# A nanobody against a fimbrial protein

The target, a fimbrial protein from Enterobacteriaceae: MSNKLLLFCGSLLFFMSSVNAGPGRSSQLSLGVDALLEARVALYYRGERVTDKSIDFPLPVNATNGLFEELSDYFYVVGNIENAKVKFADAFILDDEETPGRNISMVGAFVFNEIRYDVTSDLTVPVLRDVRQGTSTNGFKVHMKSQHLAHNYPSGRYVNVFTLILTPAM

The starting nanobody (VHH): EVQLQASGGGLVQPGGSLRLSCAASGITISNYSMSWYRQAPGKQREVVATITRAGILNYQDSVEGRFTISRDMAKNTVYLQMNSLKPEDTAVYFCNAWLYSNGIREYWGQGTQVTVSS

Computed backbone of the complex, before any changes:
């Protein structure tokens, strides 16, 4: 049985943005996280184990600046080691579901202890023994925003799946 | 109106020092995570140093040990002391204020040019 199980240490983020303030304009962001687990770590989000699963991550228009923008709740890494590394494997581009070549470029960051880290570099986070040990200082968030104002993009549904890679550290 | 006024850039020789200042108005800097970013020609903007609301410091690996972020609450000002400057530090440097505890709030200063050249 060579295809029994692909084990992913991560979460898929599926984002749906439904801003319809103007004629026919809407945008959605989907984020996905896949990782091969080589050590015993799991990712938790909103109290649920999300390793090898999808999470919706809607990107509404932020009224303050007019961008598609959202900040996740806390993610926690749980396992039997001290630290893990996280990064995104993919470029942050949302594709129009129906029109090839039409896209929205996004800027992403990890947020850990109120510090924003570039998603193209590894972020080291503590690994908890139990998800109930999660606090604002040992979990991380994902911050995502569009590069341009939401109203500057053509109407359409823009989606993608971004892979979050979770690797043991130490 | 929130303003972040960055200053202190200039031309300096390799091994030299500069001190950047970011004077804030319209916010109290102790309520924000304050950062310096830089952008070199043809590159993406990257975070260089951060001081959190609680005073926790974080540095990009390439500048750690050479750069120091600090703040003066009485002057409502954030500083970046840059020592042992290298040509690869050449960039436009931007001050940033960021907070998310009650909605995302983010402010950017105007850039100040730092050029490290002989």

The site combines target strand residues E69, L71, V111, I115, R116, Y117, K141, H143 and K145 with loop residues Y74, N113, E114 and D118. At the start, the binder's CDR1 touches target E114, CDR2 covers E114, I115 and Y117, and CDR3 spans the surface from E69 to R116. Numbering is sequential along each chain and follows no antibody scheme.

All structures and outcomes here come from computation, with no assay behind them. Each step mutates the template, meaning the best binder so far, and is compared with it.

## CDR3 and CDR1

Step 1. Is the W98L variant predicted to bind less well than the template?

Result: Yes, less well. In CDR3, W98 packs against target V111 and R116, whereas leucine reaches only R116. Binder Y100 and I104 gain contact with target H143, but Y100 leaves target E114 and K141, and binder T52 leaves E114. The broad indole ring probably fills a space that leucine cannot. W98 stays.

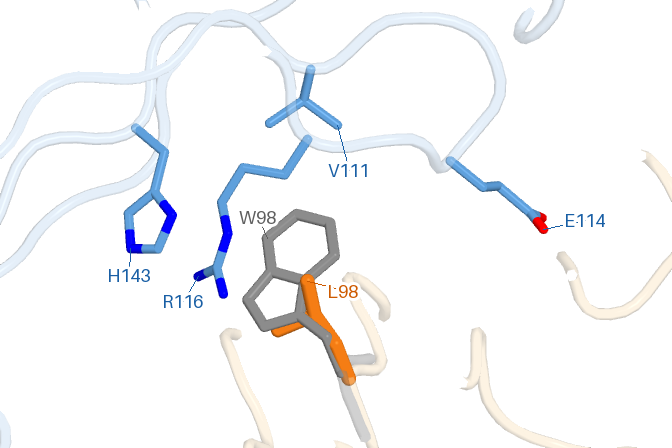
W98L near target V111, E114, R116 and H143, with the old side chain gray, the new one orange and target residues blue. The close-ups each come from a single predicted structure, whose polar contacts are dashed; the text counts only contacts that most of the models share.

Step 2. Is binding predicted to improve with S33A and S101D?

Result: Yes, it improves. In CDR1, S33 gives up its hydrogen bond to the backbone of target E114, which alanine only grazes, while binder R53 gains a backbone hydrogen bond to E114. Position 101 in CDR3 has no lasting target contact as either residue. The smaller alanine may let R53 settle, but the two mutations cannot be separated. Both enter the template.

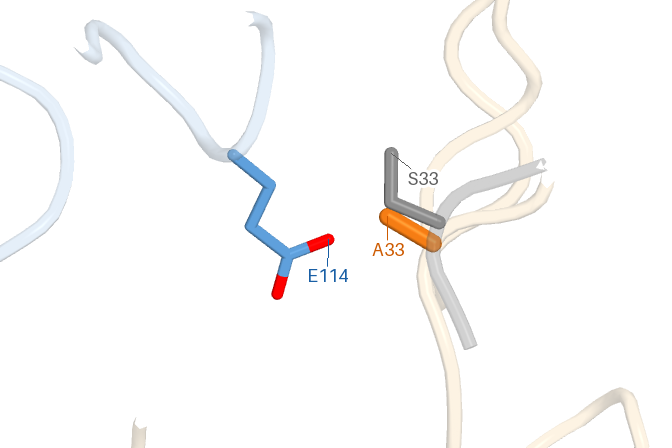
S33A beside target E114.

Step 3. Is the N102D version a better predicted binder than the template?

Result: Yes, it is the better binder. Neither residue at this CDR3 position holds a steady contact with the target, so contacts do not explain the gain. An effect on loop shape or overall charge is possible. D102 is carried forward.

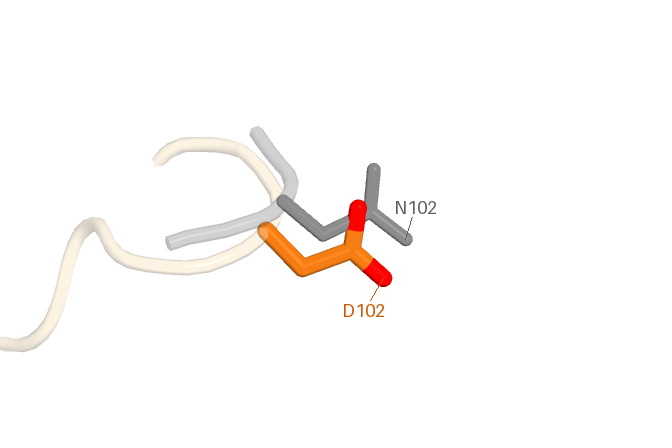
N102D, with no target residue close enough to be drawn.

## CDR2 and the flank of CDR3

Step 4. Is the variant with T52R and I104L predicted to bind less well?

Result: Yes, far less well. In the template, T52 of CDR2 lies against target E114 and I115, and I104 of CDR3 against target E69 and L71. The variant cannot be placed reliably on the target. Arginine may be too long for the threonine's space, though leucine could also contribute. Neither is kept.

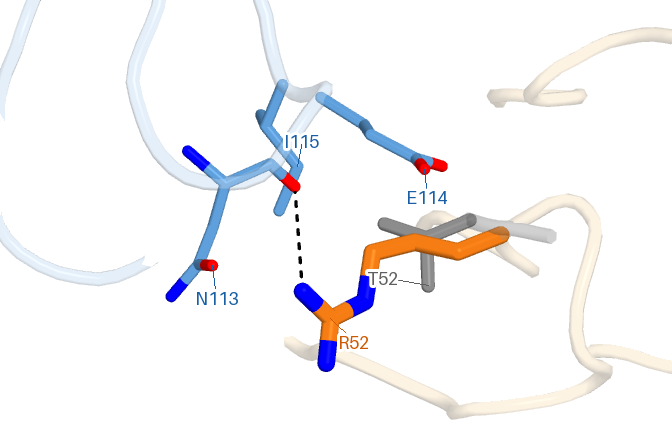
T52R near target N113, E114 and I115.

Step 5. Does the model favor binding with G103R and I104L?

Result: No, predicted binding is much worse. G103 in CDR3 has no steady contact, and arginine merely brushes target N62 and T64. L104 retains the packing on target E69 and L71. Elsewhere, binder R53 loses its packing and backbone hydrogen bond with target E114, and binder Y100 leaves target K141. Replacing a flexible glycine may distort the loop, but I104L, shared with step 4, is also suspect. The template stands.

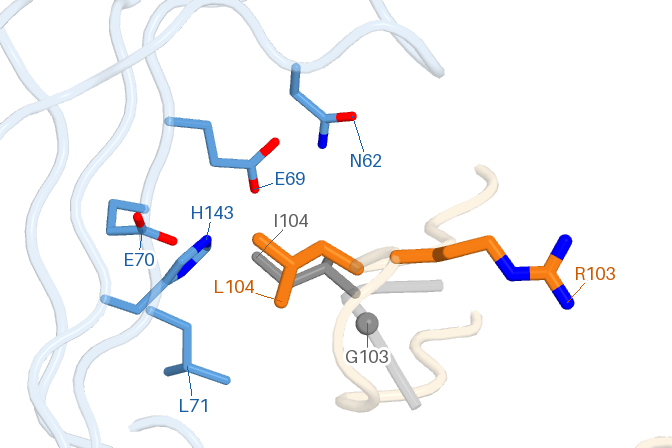
G103R and I104L near target N62, E69, E70, L71 and H143.

Step 6. Is the R53F version expected to outperform the template?

Result: No, it is a far poorer predicted binder. R53 in CDR2 holds target E114 through a salt bridge, packing and a backbone hydrogen bond. With phenylalanine, no dependable binding position emerges. A neutral ring cannot pair with a carboxylate, so this single mutation suggests that the charge pair anchors the interface. R53 stays.

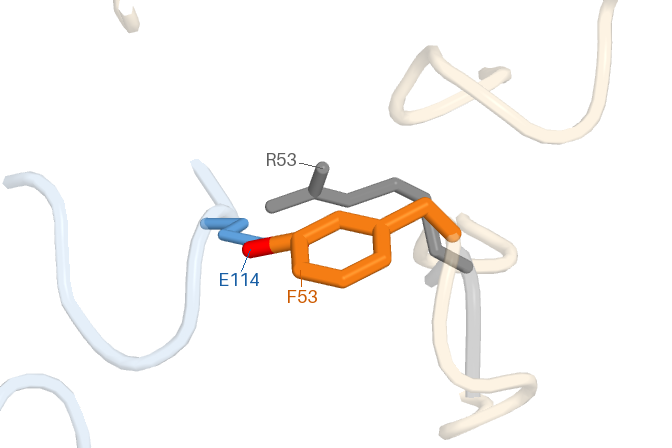
R53F beside target E114.

Step 7. Do N58Y and E106D weaken predicted binding?

Result: No, they strengthen it. In CDR2, Y58 packs on target I115 and Y117, as asparagine does. In CDR3, D106 keeps the glutamate's salt bridges to target R116 and K145, and remains near the like charge of target E69. With the partners unchanged, the cause is unclear: the ring may cover more surface, or the shorter acid may fit better. Both join the template.

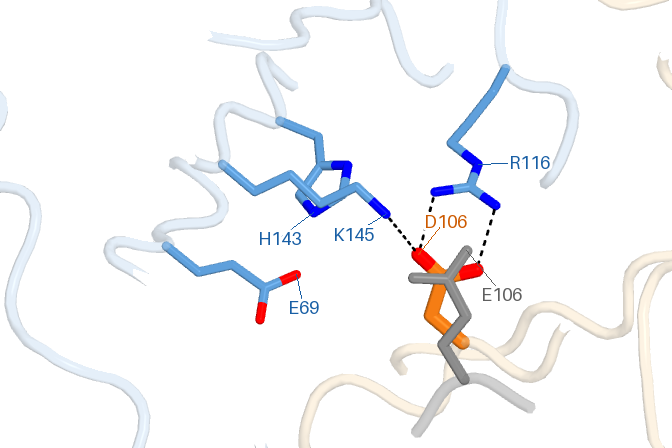
E106D among target E69, R116, H143 and K145.

## The aromatic positions 58, 98 and 100

Step 8. Is binding predicted to be better with Y58D and Y100L?

Result: No, much worse. D58 keeps target I115 but loses Y117. Y100 in CDR3 spans target L71, V111, E114 and K141, while leucine keeps L71 and V111 and trades the others for R116 and H143. Binder W98 shifts from target H143 toward E114 and I115, binder T52 leaves I115, and binder D101 gains a backbone hydrogen bond to target K141. Losing either ring could drive this rearrangement. Both tyrosines stay.

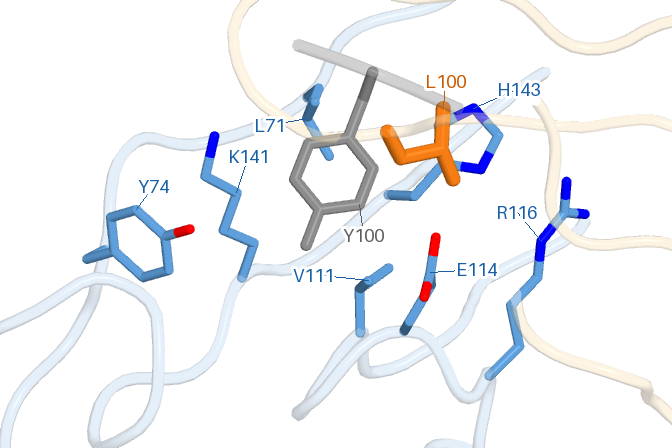
Y100L among target L71, Y74, V111, E114, R116, K141 and H143.

Step 9. Is the version with Y58F and Y100Q the better predicted binder?

Result: No, it is poorer. F58 preserves the packing on target I115 and Y117, but Q100 only skims target L71, Y74, V111, E114 and K141. Binder T52 again leaves I115. The contacts point toward position 100, where a flexible amide may replace a flat ring poorly, although neither mutation is tested alone. Neither is kept.

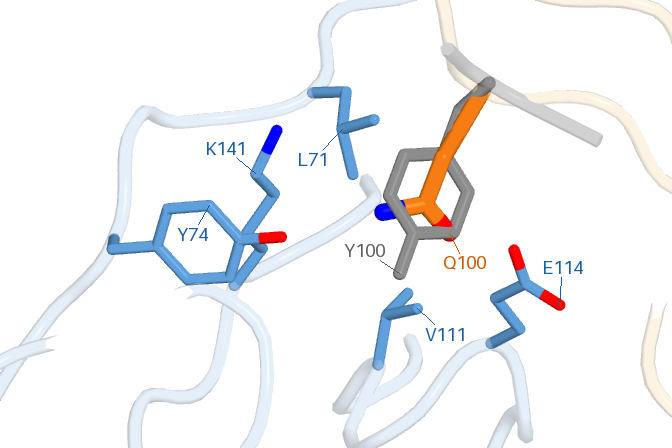
Y100Q near target L71, Y74, V111, E114 and K141.

Step 10. Is the variant with T52L and W98Q predicted to bind less well?

Result: Yes, by a wide margin. In this template, W98 packs on target V111, R116 and H143 and hydrogen-bonds to the backbone of E114, while T52 rests on target E114 and I115. The variant has no trustworthy modelled placement. Loss of the indole fits step 1, but a bulkier residue at 52 may also interfere. The template is unchanged.

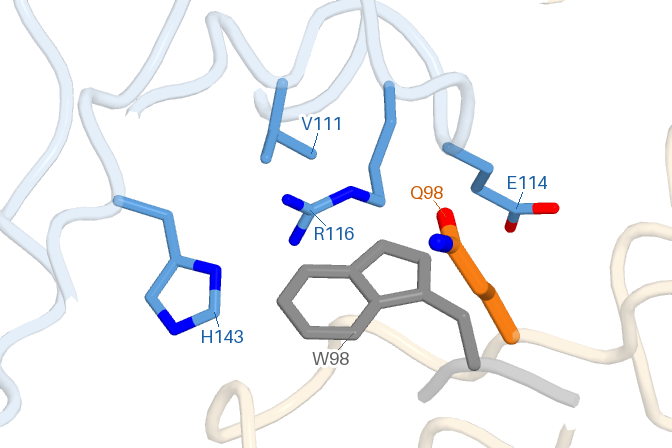
W98Q near target V111, E114, R116 and H143.

Step 11. Does predicted binding improve with Y58N?

Result: No, it is about the same. Restored asparagine packs on target I115 and Y117, just as tyrosine does. The ring therefore seems dispensable, and since this variant retains D106, the gain in step 7 probably comes mainly from E106D. The template keeps Y58.

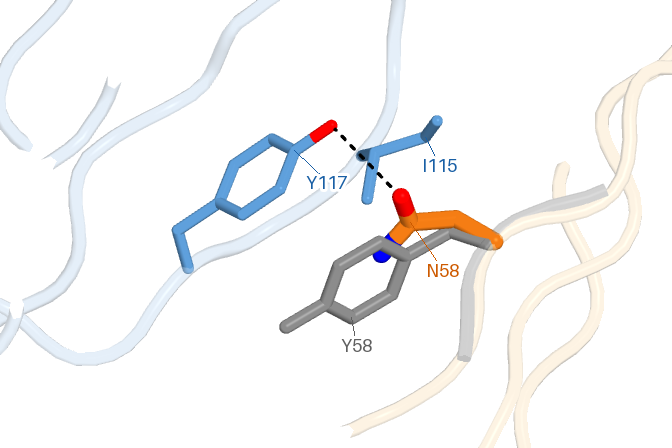
Y58N beside target I115 and Y117.

## The surfaces around target L71 and I115

Step 12. Is the I104N version a better predicted binder than the template?

Result: No, it is poorer. Asparagine exchanges the packing on target E69 and L71 for a hydrogen bond to E69. Binder V47 gains a backbone hydrogen bond to target D118, but binder Y37 loses its hydrogen bond to target R116, and binder R53 and W98 lose packing on target E114 and H143, respectively. The polar contacts apparently cannot replace isoleucine's nonpolar fit. I104 stays.

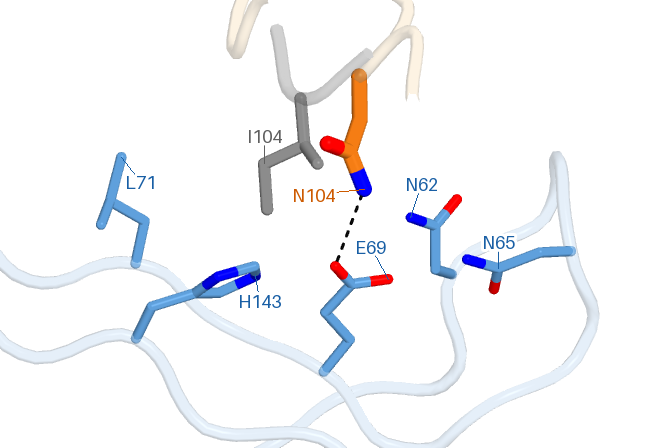
I104N near target N62, N65, E69, L71 and H143.

Step 13. Do Y100D and I104Q lower predicted binding?

Result: Yes, greatly. D100 forms a salt bridge with target K141 and still touches L71, but gives up V111 and E114. Q104 makes only glancing contact with target N62, E69 and L71. Both mutations put polar groups beside the target's leucine, and the new salt bridge seemingly cannot repay the lost packing. Neither is kept.

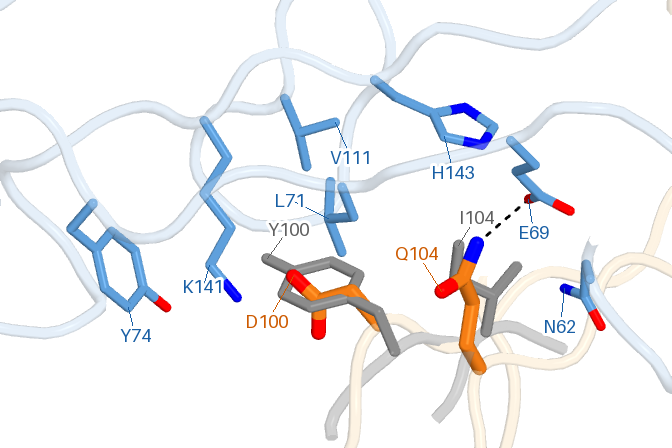
Y100D and I104Q near target N62, E69, L71, Y74, V111, K141 and H143.

Step 14. Is the binder expected to bind better with T50I and D106G?

Result: No, far worse. In the template, T50 of CDR2 packs on target I115, and D106 pairs with target R116 and K145. The model finds no convincing arrangement for the variant. Glycine removes the acid needed for those salt bridges, a plausible cause, though isoleucine might also crowd I115. The template stands.

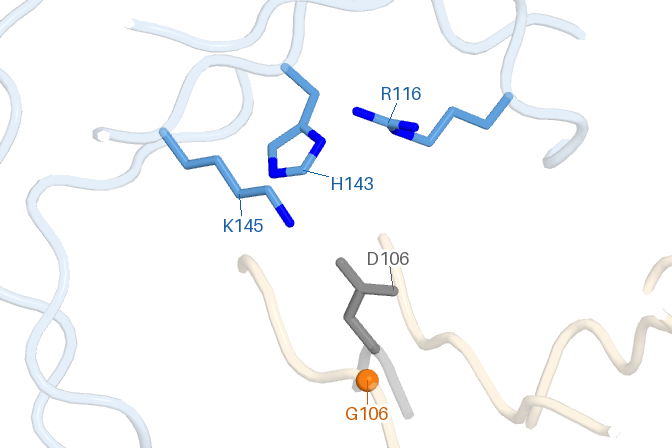
D106G near target R116, H143 and K145.

Step 15. Is the version with Y58I and I104F predicted to beat the template?

Result: No, it is much poorer. I58 keeps target I115 but swaps Y117 for N113. F104 adds target E70 and H143 to E69 and L71. Meanwhile binder Y37 loses its hydrogen bond to target R116, and binder T52 leaves I115. Either new shape may nudge the binder out of place, so touching more residues need not help. Neither mutation is kept.

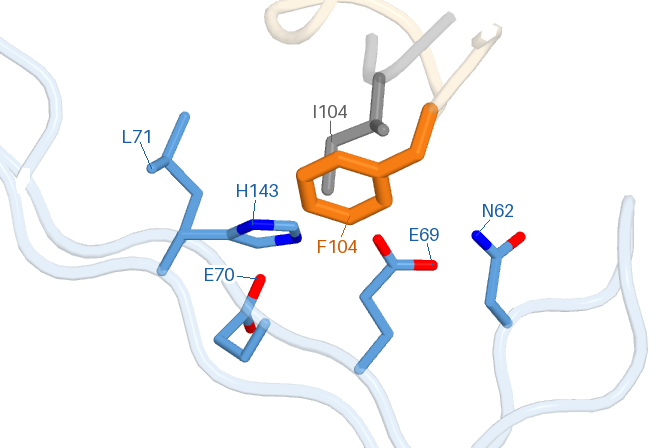
I104F near target N62, E69, E70, L71 and H143.

Step 16. Is the Y58R variant predicted to bind less well than the template?

Result: Yes, far less well. Arginine still packs on target I115 and Y117, so its own contacts do not explain the drop. Binder W98 moves from target H143 toward E114 and I115, while binder Y100 leaves target K141 and hydrogen-bonds to R116. Since neutral asparagine and tyrosine are both tolerated, a long, charged side chain may be what unsettles the fit. Y58 stays.

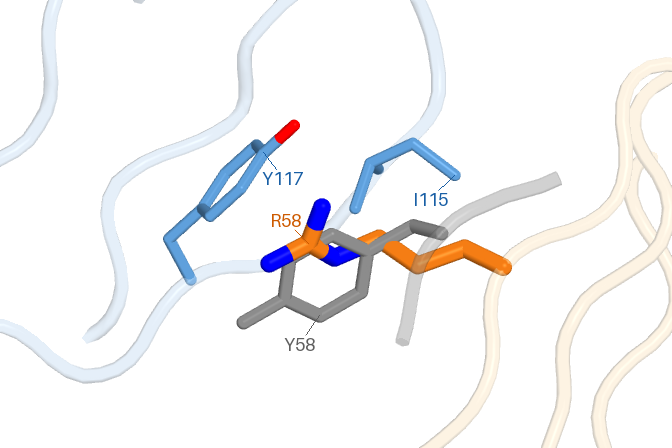
Y58R beside target I115 and Y117.

## What this target wants from a binder

The best design comes from step 7 and carries S33A, N58Y, S101D, N102D and E106D. Its interface is modelled with confidence, and its predicted binding is far better than that of the starting nanobody.

Its sequence: EVQLQASGGGLVQPGGSLRLSCAASGITISNYAMSWYRQAPGKQREVVATITRAGILYYQDSVEGRFTISRDMAKNTVYLQMNSLKPEDTAVYFCNAWLYDDGIRDYWGQGTQVTVSS

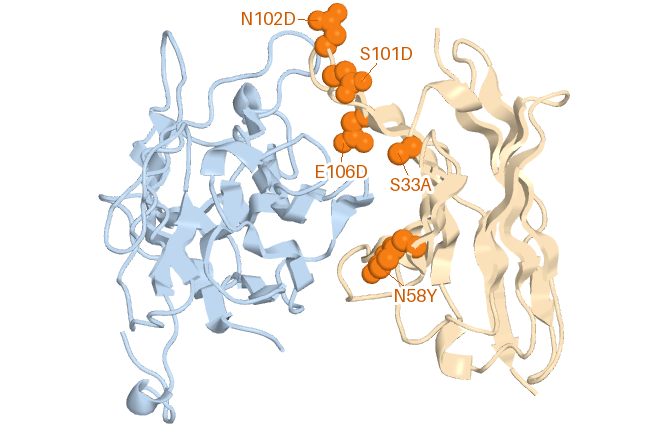
The final complex, with the target pale blue, the binder pale orange and the side chains that differ from the start as orange spheres.

The predictions favor complementary charges at two places: binder R53 against target E114, and an acid at binder position 106, preferably aspartate, against target R116 and K145. Binder Y37 and N96 add hydrogen bonds to R116.

For packing, they favor the large rings of binder W98 and Y100 over the surface around target V111, and binder I104 against target E69 and L71. Beside target I115, they favor keeping the small threonines at binder 50 and 52, with tyrosine or asparagine at 58. Binder A33, D101 and D102 also belong to the favored design, although the aspartates make no steady target contact. The evidence for positions 33, 50, 52, 100 and 101 comes only from paired mutations.

The predictions argue against removing the charge at binder 53 or 106, shrinking the rings at 98 or 100, placing arginine at 58, or making 104 polar. Larger residues at 50, 52 and 103, and leucine or phenylalanine at 104, also fare badly, though always alongside another mutation.